The target is the MmyB-like transcription regulator ligand binding domain-containing protein from Cellulomonas oligotrophica.

Target sequence: MSRRPVYAVDRYWDVLATNALAAYVFGIEPGHNCLVTFFTDEGTARRYPFRDVAGPMMVAQFRAHAARYADDARFREIVEDLLDRSAEFRTLWDRHVVGVTPHVDLVYDHPSLGRLSFAPTVLTPADGADLRLFVYIPKAGTPTEQALRRIV

Starting nanobody, numbered sequentially along the chain: QVQLQESGGGLVQPGGSLRLSCSASGSISRFELMGWYRQALGKQRELVANIISDGDAIYIDSVKGRFTISRDNAKNMVYLQMNSLKPEDTAVYFCNAYRYRYGNSASSETYWGQGTQVTVSS

The two are predicted to dock like this:
Amino acid sequence: MSRRPVYAVDRYWDVLATNALAAYVFGIEPGHNCLVTFFTDEGTARRYPFRDVAGPMMVAQFRAHAARYADDARFREIVEDLLDRSAEFRTLWDRHVVGVTPHVDLVYDHPSLGRLSFAPTVLTPADGADLRLFVYIPKAGTPTEQALRRIV
Amino acid sequence: QVQLQESGGGLVQPGGSLRLSCSASGSISRFELMGWYRQALGKQRELVANIISDGDAIYIDSVKGRFTISRDNAKNMVYLQMNSLKPEDTAVYFCNAYRYRYGNSASSETYWGQGTQVTVSS
């Protein structure tokens, strides 16, 4: 049986759906916003050892969507909230990070499972700017798959 | 090139059930993702359910527990069993198939069916 965390987000990084494994591993559920959680949840600092890659990628993707939908108030609301709550977000936002970030492995330090390494696959159906589905494939040559199997 | 054709839509009373089918003109085993989306009148198309090649599935909250997606790679079919239907489920339902090309999203393959109407009214 495949042990792959899977979840979907909209253009705002709002979680639309998740499988049980993604909910358990990443602590996410529908109604959460991945961008807000990344920058404001105290626990995420310990969970993303390579935040210096992940953070800029998320901000760049969010900025591209915000520019495409300039009249959409929710993008502005999220930016204002994050500027108020996260110095890290403020620094990245003010830097005006640009460019398409390539497919990058995820390393995630789980409090009970230890270090997990994934080769993420990002699926973008035909109207893909508005939906991204993340499928996290355990990285070959790491203990990640075995660690996930221990979750009953 | 794959063509998707939905069937099984129709008029049903609240609390009723429908089973949507999506027939593909070719092998679906190569698609990492297949799914169902819906578009209600005056609304944007929204995800309903996705199923990946290993059979694992995700659902939006409003249908979780009521809808079940499944795929049969041998028959090149994807199904959506819809139970406990509500007027809010009224929409055109679209089948979708997506093939990811690693490292190059511009070459990804995406296919949509033409849609099947589901109407839930008393």

Every structure here, and the effect of every substitution, comes from prediction rather than measurement.

## Ile52Pro/Tyr59Leu

Our first mutant, Ile52Pro/Tyr59Leu, scores far below the starting design. Both positions lie in the binder's CDR2, where Ile52 grazes the target's Arg4 and Val6, and Tyr59 grazes Leu16 and Ala17. The mutant cannot be placed reliably on the target. With so little contact to lose, proline may be distorting the backbone, though we cannot separate the two substitutions. The starting design remains the parent, the best so far, on which we build.

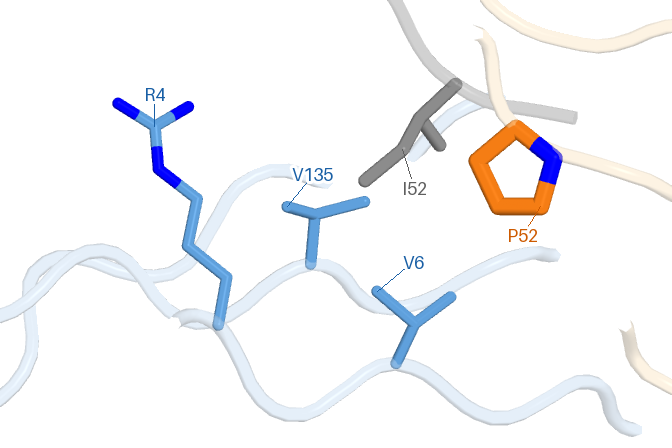
Ile52Pro beside target Arg4, Val6 and Val135, with the old side chain gray, the new one orange and the target's residues blue. Throughout, dashed lines are the polar contacts of just the one model drawn; the text follows the consensus of the predictions, so the two can differ.

## Ser105Thr/Ser108Asn

Ser105Thr/Ser108Asn scores above the parent and takes its place. These CDR3 substitutions stay polar while adding a methyl group and an amide. Neither position touches the target consistently before or after, so the contacts offer no explanation, and neither substitution can claim the credit alone.

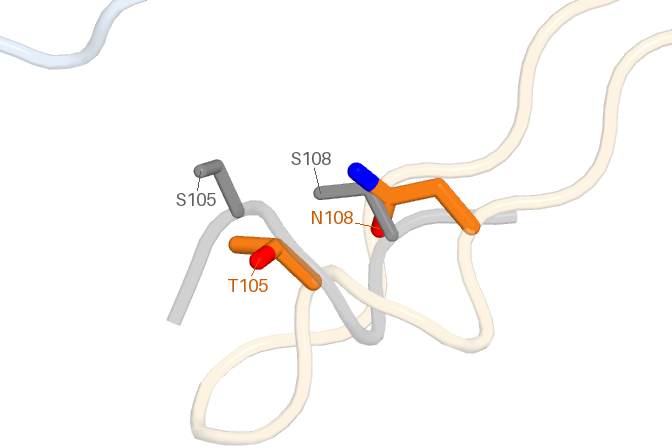
Ser105Thr/Ser108Asn, with no target residue near enough to draw.

## Ile58Thr

With Ile58Thr, the design scores far below the parent. In CDR2, Ile58 rests against the target's Val6, Ala17, Thr18, Asn19 and Leu133, a largely nonpolar patch. Threonine keeps the branching but is shorter and carries a hydroxyl, and the mutant finds no convincing binding position. The patch probably needs isoleucine's hydrophobic bulk, so we keep it.

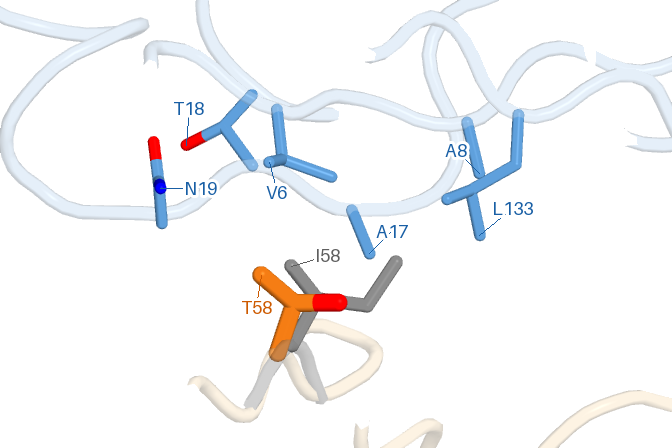
Ile58Thr, overlaid on the earlier pose, with target Val6, Ala17, Thr18, Asn19 and Leu133.

## Tyr98Trp

Tyr98Trp scores about level with the parent. Tyr98, in CDR3, lies against the target's Leu123, Thr124 and Pro125 and hydrogen bonds to Thr124. Tryptophan keeps the packing without those bonds, and the binder shifts. Its framework residues Tyr37 and Trp112 reach Pro125, while its Ile58 leaves Leu133 and its Tyr100 leaves Leu123. Gains and losses appear to cancel, and the parent stays.

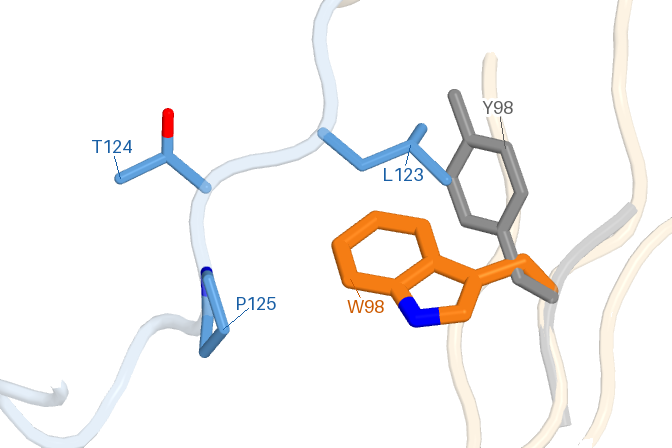
Tyr98Trp, with the old binder overlaid on the new pose, beside target Leu123, Thr124 and Pro125.

## Leu33Phe

Next comes Leu33Phe, which scores far below the parent. Leu33, in CDR1, touches the target's Pro125 and Leu133, whereas phenylalanine spreads across Val6, Leu123, Leu133 and Val135. That sounds like a good hydrophobic match, but the binder's Ile58 loses Val6 and Leu133, and its Tyr98 loses a hydrogen bond to Thr124. The ring seems to make its contacts by crowding out its neighbors. Leucine stays.

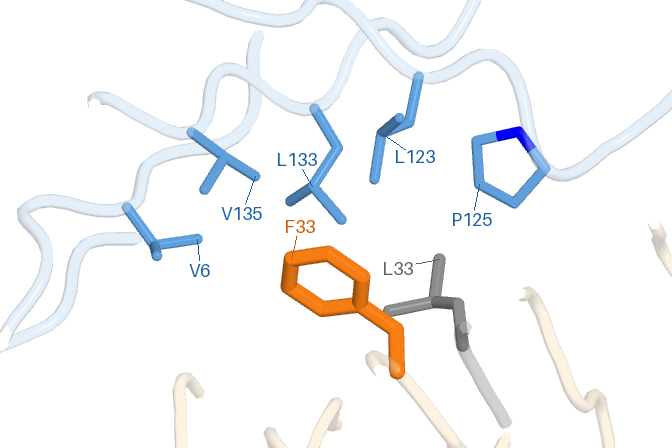
Leu33Phe among target Val6, Leu123, Pro125, Leu133 and Val135.

## Leu33Asn/Tyr98Gln

The double mutant Leu33Asn/Tyr98Gln scores below the parent. Asn33 keeps the target's Leu133 and trades Pro125 for Leu123. Gln98 holds only Leu123, giving up tyrosine's contacts with Thr124 and Pro125, hydrogen bonds included. Polar amides plausibly make a poorer cover for these leucines, but we cannot say which substitution matters more. Neither is kept.

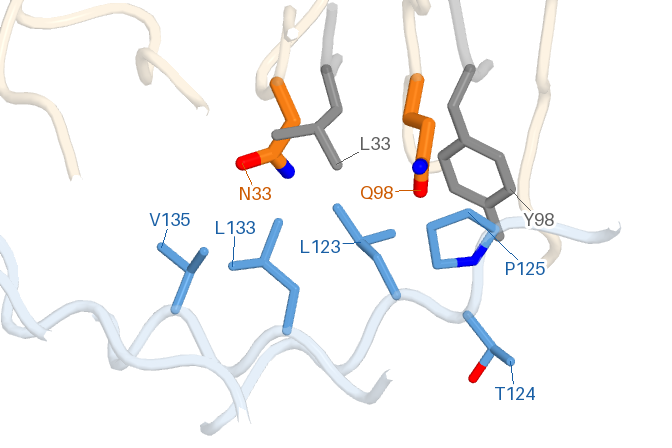
Leu33Asn/Tyr98Gln with target Leu123, Thr124, Pro125, Leu133 and Val135.

## Tyr100Gln

Tyr100Gln scores above the parent, and we carry it forward. In CDR3, Tyr100 sits against the target's Thr121 and Leu123, while glutamine touches only Leu123. Losing a contact hardly explains a gain. Perhaps a slimmer, more flexible side chain settles more easily against this strand than an aromatic ring does.

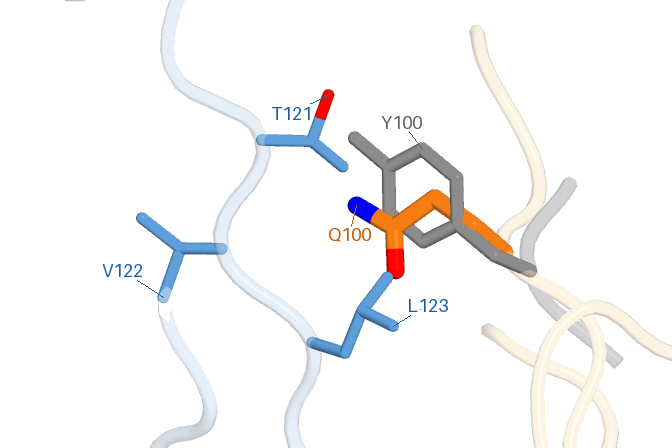
Tyr100Gln beside target Thr121, Val122 and Leu123.

## Tyr59Met

Tyr59Met scores much the same as the parent. This CDR2 tyrosine only brushes the target's Leu16 and Ala17, and methionine only brushes Ala17. The position appears peripheral, with little riding on its ring or hydroxyl. We stay with tyrosine.

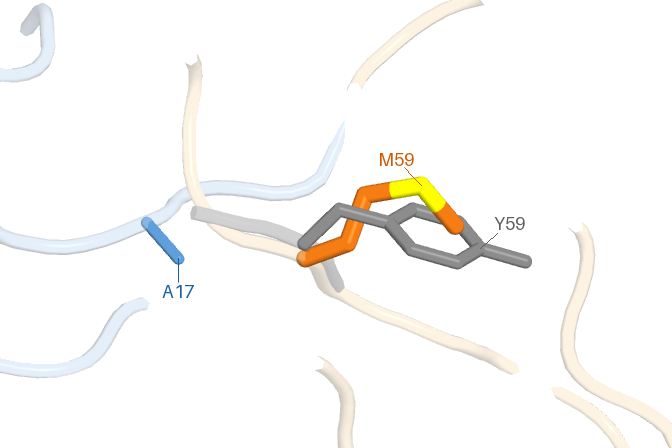
Tyr59Met next to target Ala17.

## Asp56Ser/Tyr98Glu

Asp56Ser/Tyr98Glu scores far below the parent and is set aside. Asp56, in CDR2, hydrogen bonds to the target's Asn19, while Tyr98 covers Leu123 through Pro125. The mutant has no dependable placement. Serine may be too short to reach Asn19, and glutamate would bring a charge against a mostly nonpolar surface. Either could be responsible.

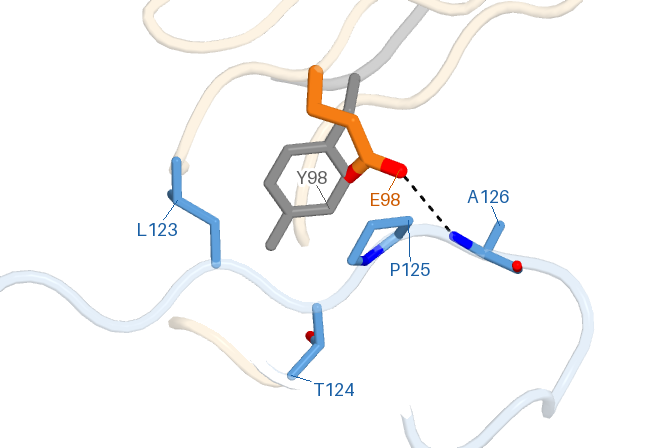
Tyr98Glu beside target Leu123, Thr124, Pro125 and Ala126.

## Gln100Trp

Returning to position 100, Gln100Trp scores far below the parent. Glutamine touches the target's Leu123, but tryptophan makes no lasting contact. Elsewhere, despite some new packing, the binder's Ile58 loses Leu133 and its Tyr98 loses the hydrogen bond to the Thr124 backbone. With glutamine ahead of tyrosine and tryptophan well behind glutamine, this site seems unsuited to bulky rings. Glutamine stays.

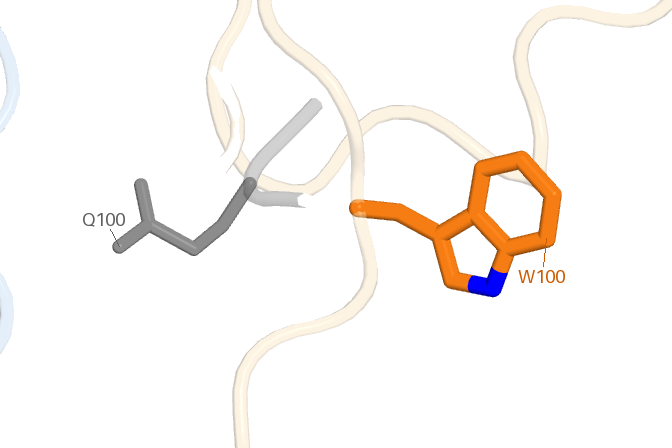
Gln100Trp, with the old binder overlaid on the new pose and no target residue near enough to draw.

## Tyr98Met

Tyr98Met scores above the parent and becomes the new one. Methionine still lies along the target's Leu123, Thr124 and Pro125, although tyrosine's hydrogen bonds are gone. Around it, the binder's Glu32 gains Thr121, Leu33 trades Pro125 for Val135, and Tyr37 picks up Pro125, while Ile58 loses Leu133. A flexible hydrophobic chain may let these neighbors settle better. As with tryptophan, packing seems to matter more at this position than hydrogen bonding.

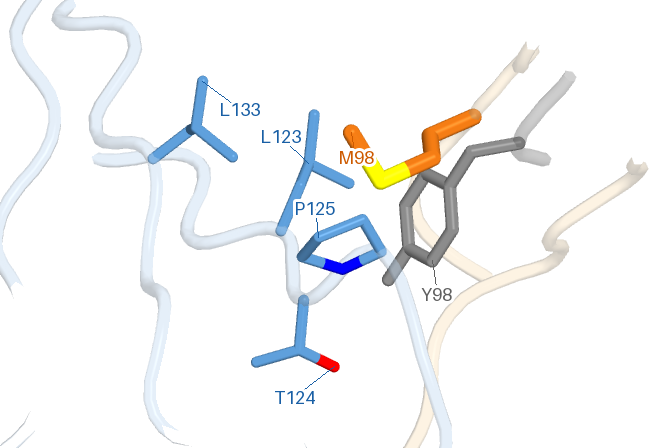
Tyr98Met with target Leu123, Thr124, Pro125 and Leu133.

## Ile52Arg

Back in CDR2, Ile52Arg scores far below the parent. Ile52 now rests on the target's Val6, and with arginine the prediction settles on no clear complex. A long, positively charged side chain is probably hard to fit against valine, and the target's nearby Arg4 could repel it. We keep isoleucine.

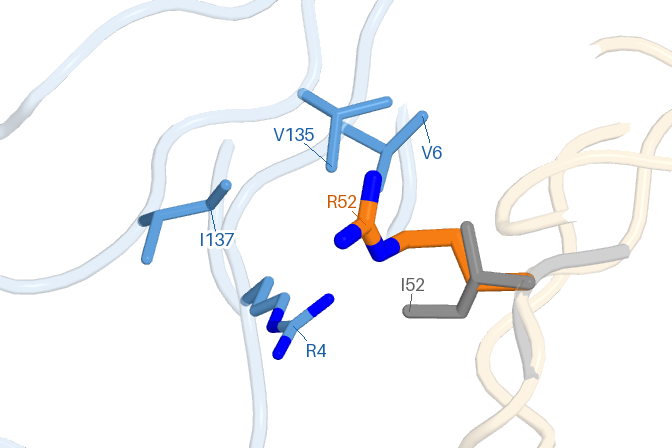
Ile52Arg, overlaid on the earlier pose, with target Arg4, Val6, Val135 and Ile137.

## Thr110Val

Thr110Val scores on a par with the parent. In CDR3, Thr110 touches the target's Pro125 and hydrogen bonds to the backbone of Thr124. Valine has nearly the same shape, with a methyl in place of the hydroxyl, so it keeps the packing and drops the bond. That bond apparently adds little overall. The parent is unchanged.

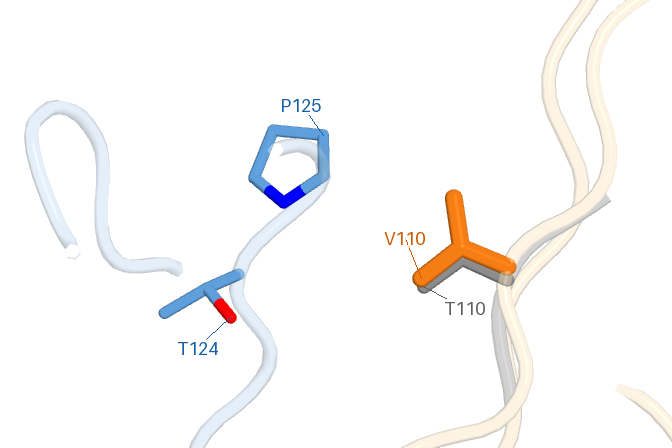
Thr110Val beside target Thr124 and Pro125.

## Asn108Ile

Asn108Ile, by comparison, scores below the parent. Asn108 made no regular contact when it arrived, but in this parent it touches the target's Leu123 and hydrogen bonds to both the backbone and side chain of Thr124. Isoleucine keeps only Leu123. The binder gains contacts around Ala126, but its Met98 loses Thr124 and its Tyr37 loses Leu131. The amide seems to help hold CDR3 against this loop, and we retain it.

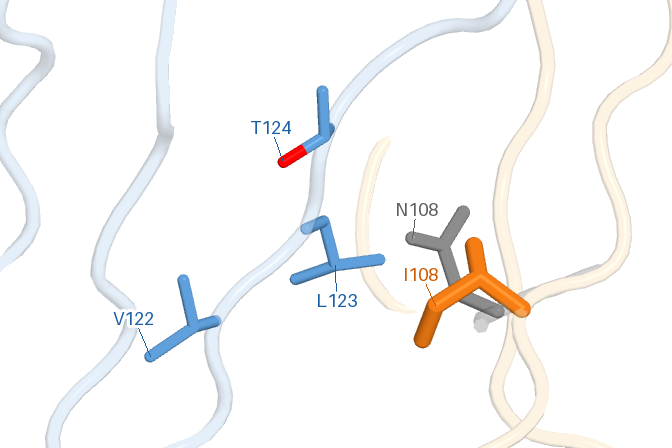
Asn108Ile beside target Val122, Leu123 and Thr124.

## Leu33Thr

With Leu33Thr, the mutant scores about even with the parent. The smaller threonine keeps the target's Leu123 and Leu133 but lets go of Val135. The binder's Thr110 and Trp112 form new hydrogen bonds to the Ala126 backbone, perhaps offsetting this and other lost packing. Position 33 seems to tolerate shrinking better than growing, though leucine remains in the parent.

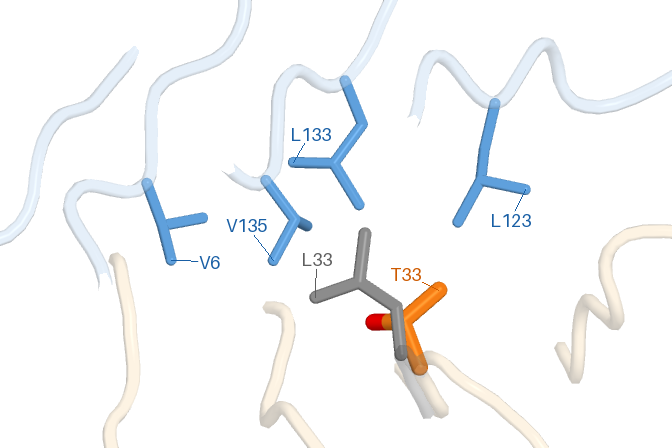
Leu33Thr among target Val6, Leu123, Leu133 and Val135.

## Glu32Met

Glu32Met scores roughly where the parent does. In CDR1, Glu32 touches the target's Thr121, and methionine extends that contact to Leu123 and Val135. Removing a charge and covering more hydrophobic surface looks favorable, so the contacts leave the tie unexplained. Glutamate stays.

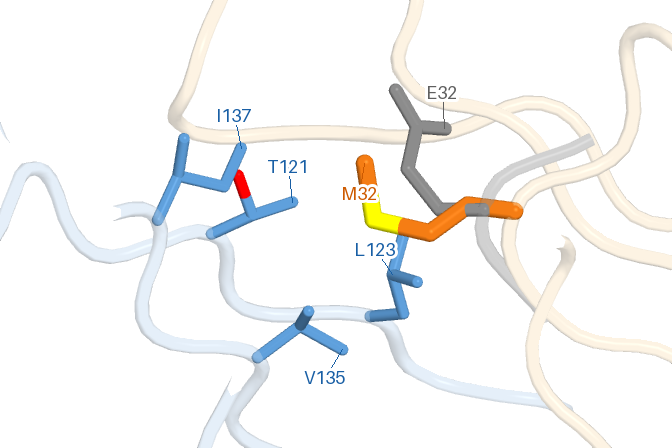
Glu32Met with target Thr121, Leu123, Val135 and Ile137.

## Leu33Arg

Leu33Arg scores far below the parent. Leucine nestles among the target's Leu123, Leu133 and Val135, while the arginine mutant cannot be positioned with any confidence. Arginine likely combines too much bulk, as phenylalanine seemed to, with a charge that these nonpolar residues cannot balance. We keep leucine.

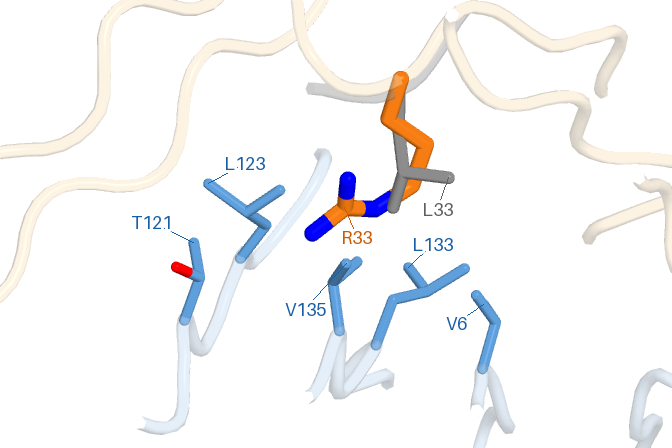
Leu33Arg, overlaid on the earlier pose, with target Val6, Thr121, Leu123, Leu133 and Val135.

## What this target wants

The best design carries Tyr98Met/Tyr100Gln/Ser105Thr/Ser108Asn, all in CDR3. It scores far above the starting design, and its interface is predicted with confidence.

Final sequence: QVQLQESGGGLVQPGGSLRLSCSASGSISRFELMGWYRQALGKQRELVANIISDGDAIYIDSVKGRFTISRDNAKNMVYLQMNSLKPEDTAVYFCNAMRQRYGNTASNETYWGQGTQVTVSS

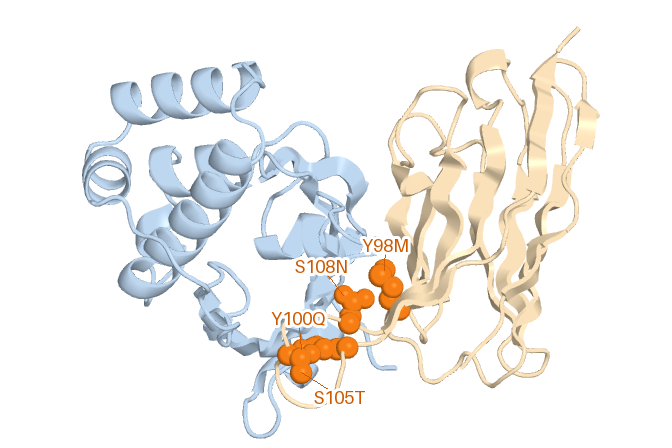
The whole final complex, with the target pale blue, the binder pale orange and the side chains that differ from the start as orange spheres.

So what do the predictions favor? First, medium-sized hydrophobic side chains against the target's strands. The binder's Ile58 covers Val6 and Ala17 through Asn19, and Ile52 also meets Val6. Leu33 sits on Leu123, Leu133 and Val135, where threonine does about as well. Met98 follows Leu123 into the loop at Thr124 and Pro125, and outscores tyrosine there.

Second, they favor polar groups where the target offers partners. The binder's Asn108 hydrogen bonds to Thr124, and in the final model Gln100 bonds to Thr121. Its Asp56 bonds to Asn19, although that contribution is never tested alone. Framework residues Tyr37 and Trp112, also untested, add packing on Pro125. Binder positions 32, 59 and 110 each accept the one alternative tried.

Finally, the predictions argue against large rings at binder positions 33 and 100, arginine at 33 or 52, a smaller polar residue at 58, and a hydrophobic replacement for Asn108. Proline at 52 and glutamine or glutamate at 98 are also suspect, though they appear only in double mutants. On this target, a side chain that fits alongside its neighbors seems to count for more than one that simply touches more surface.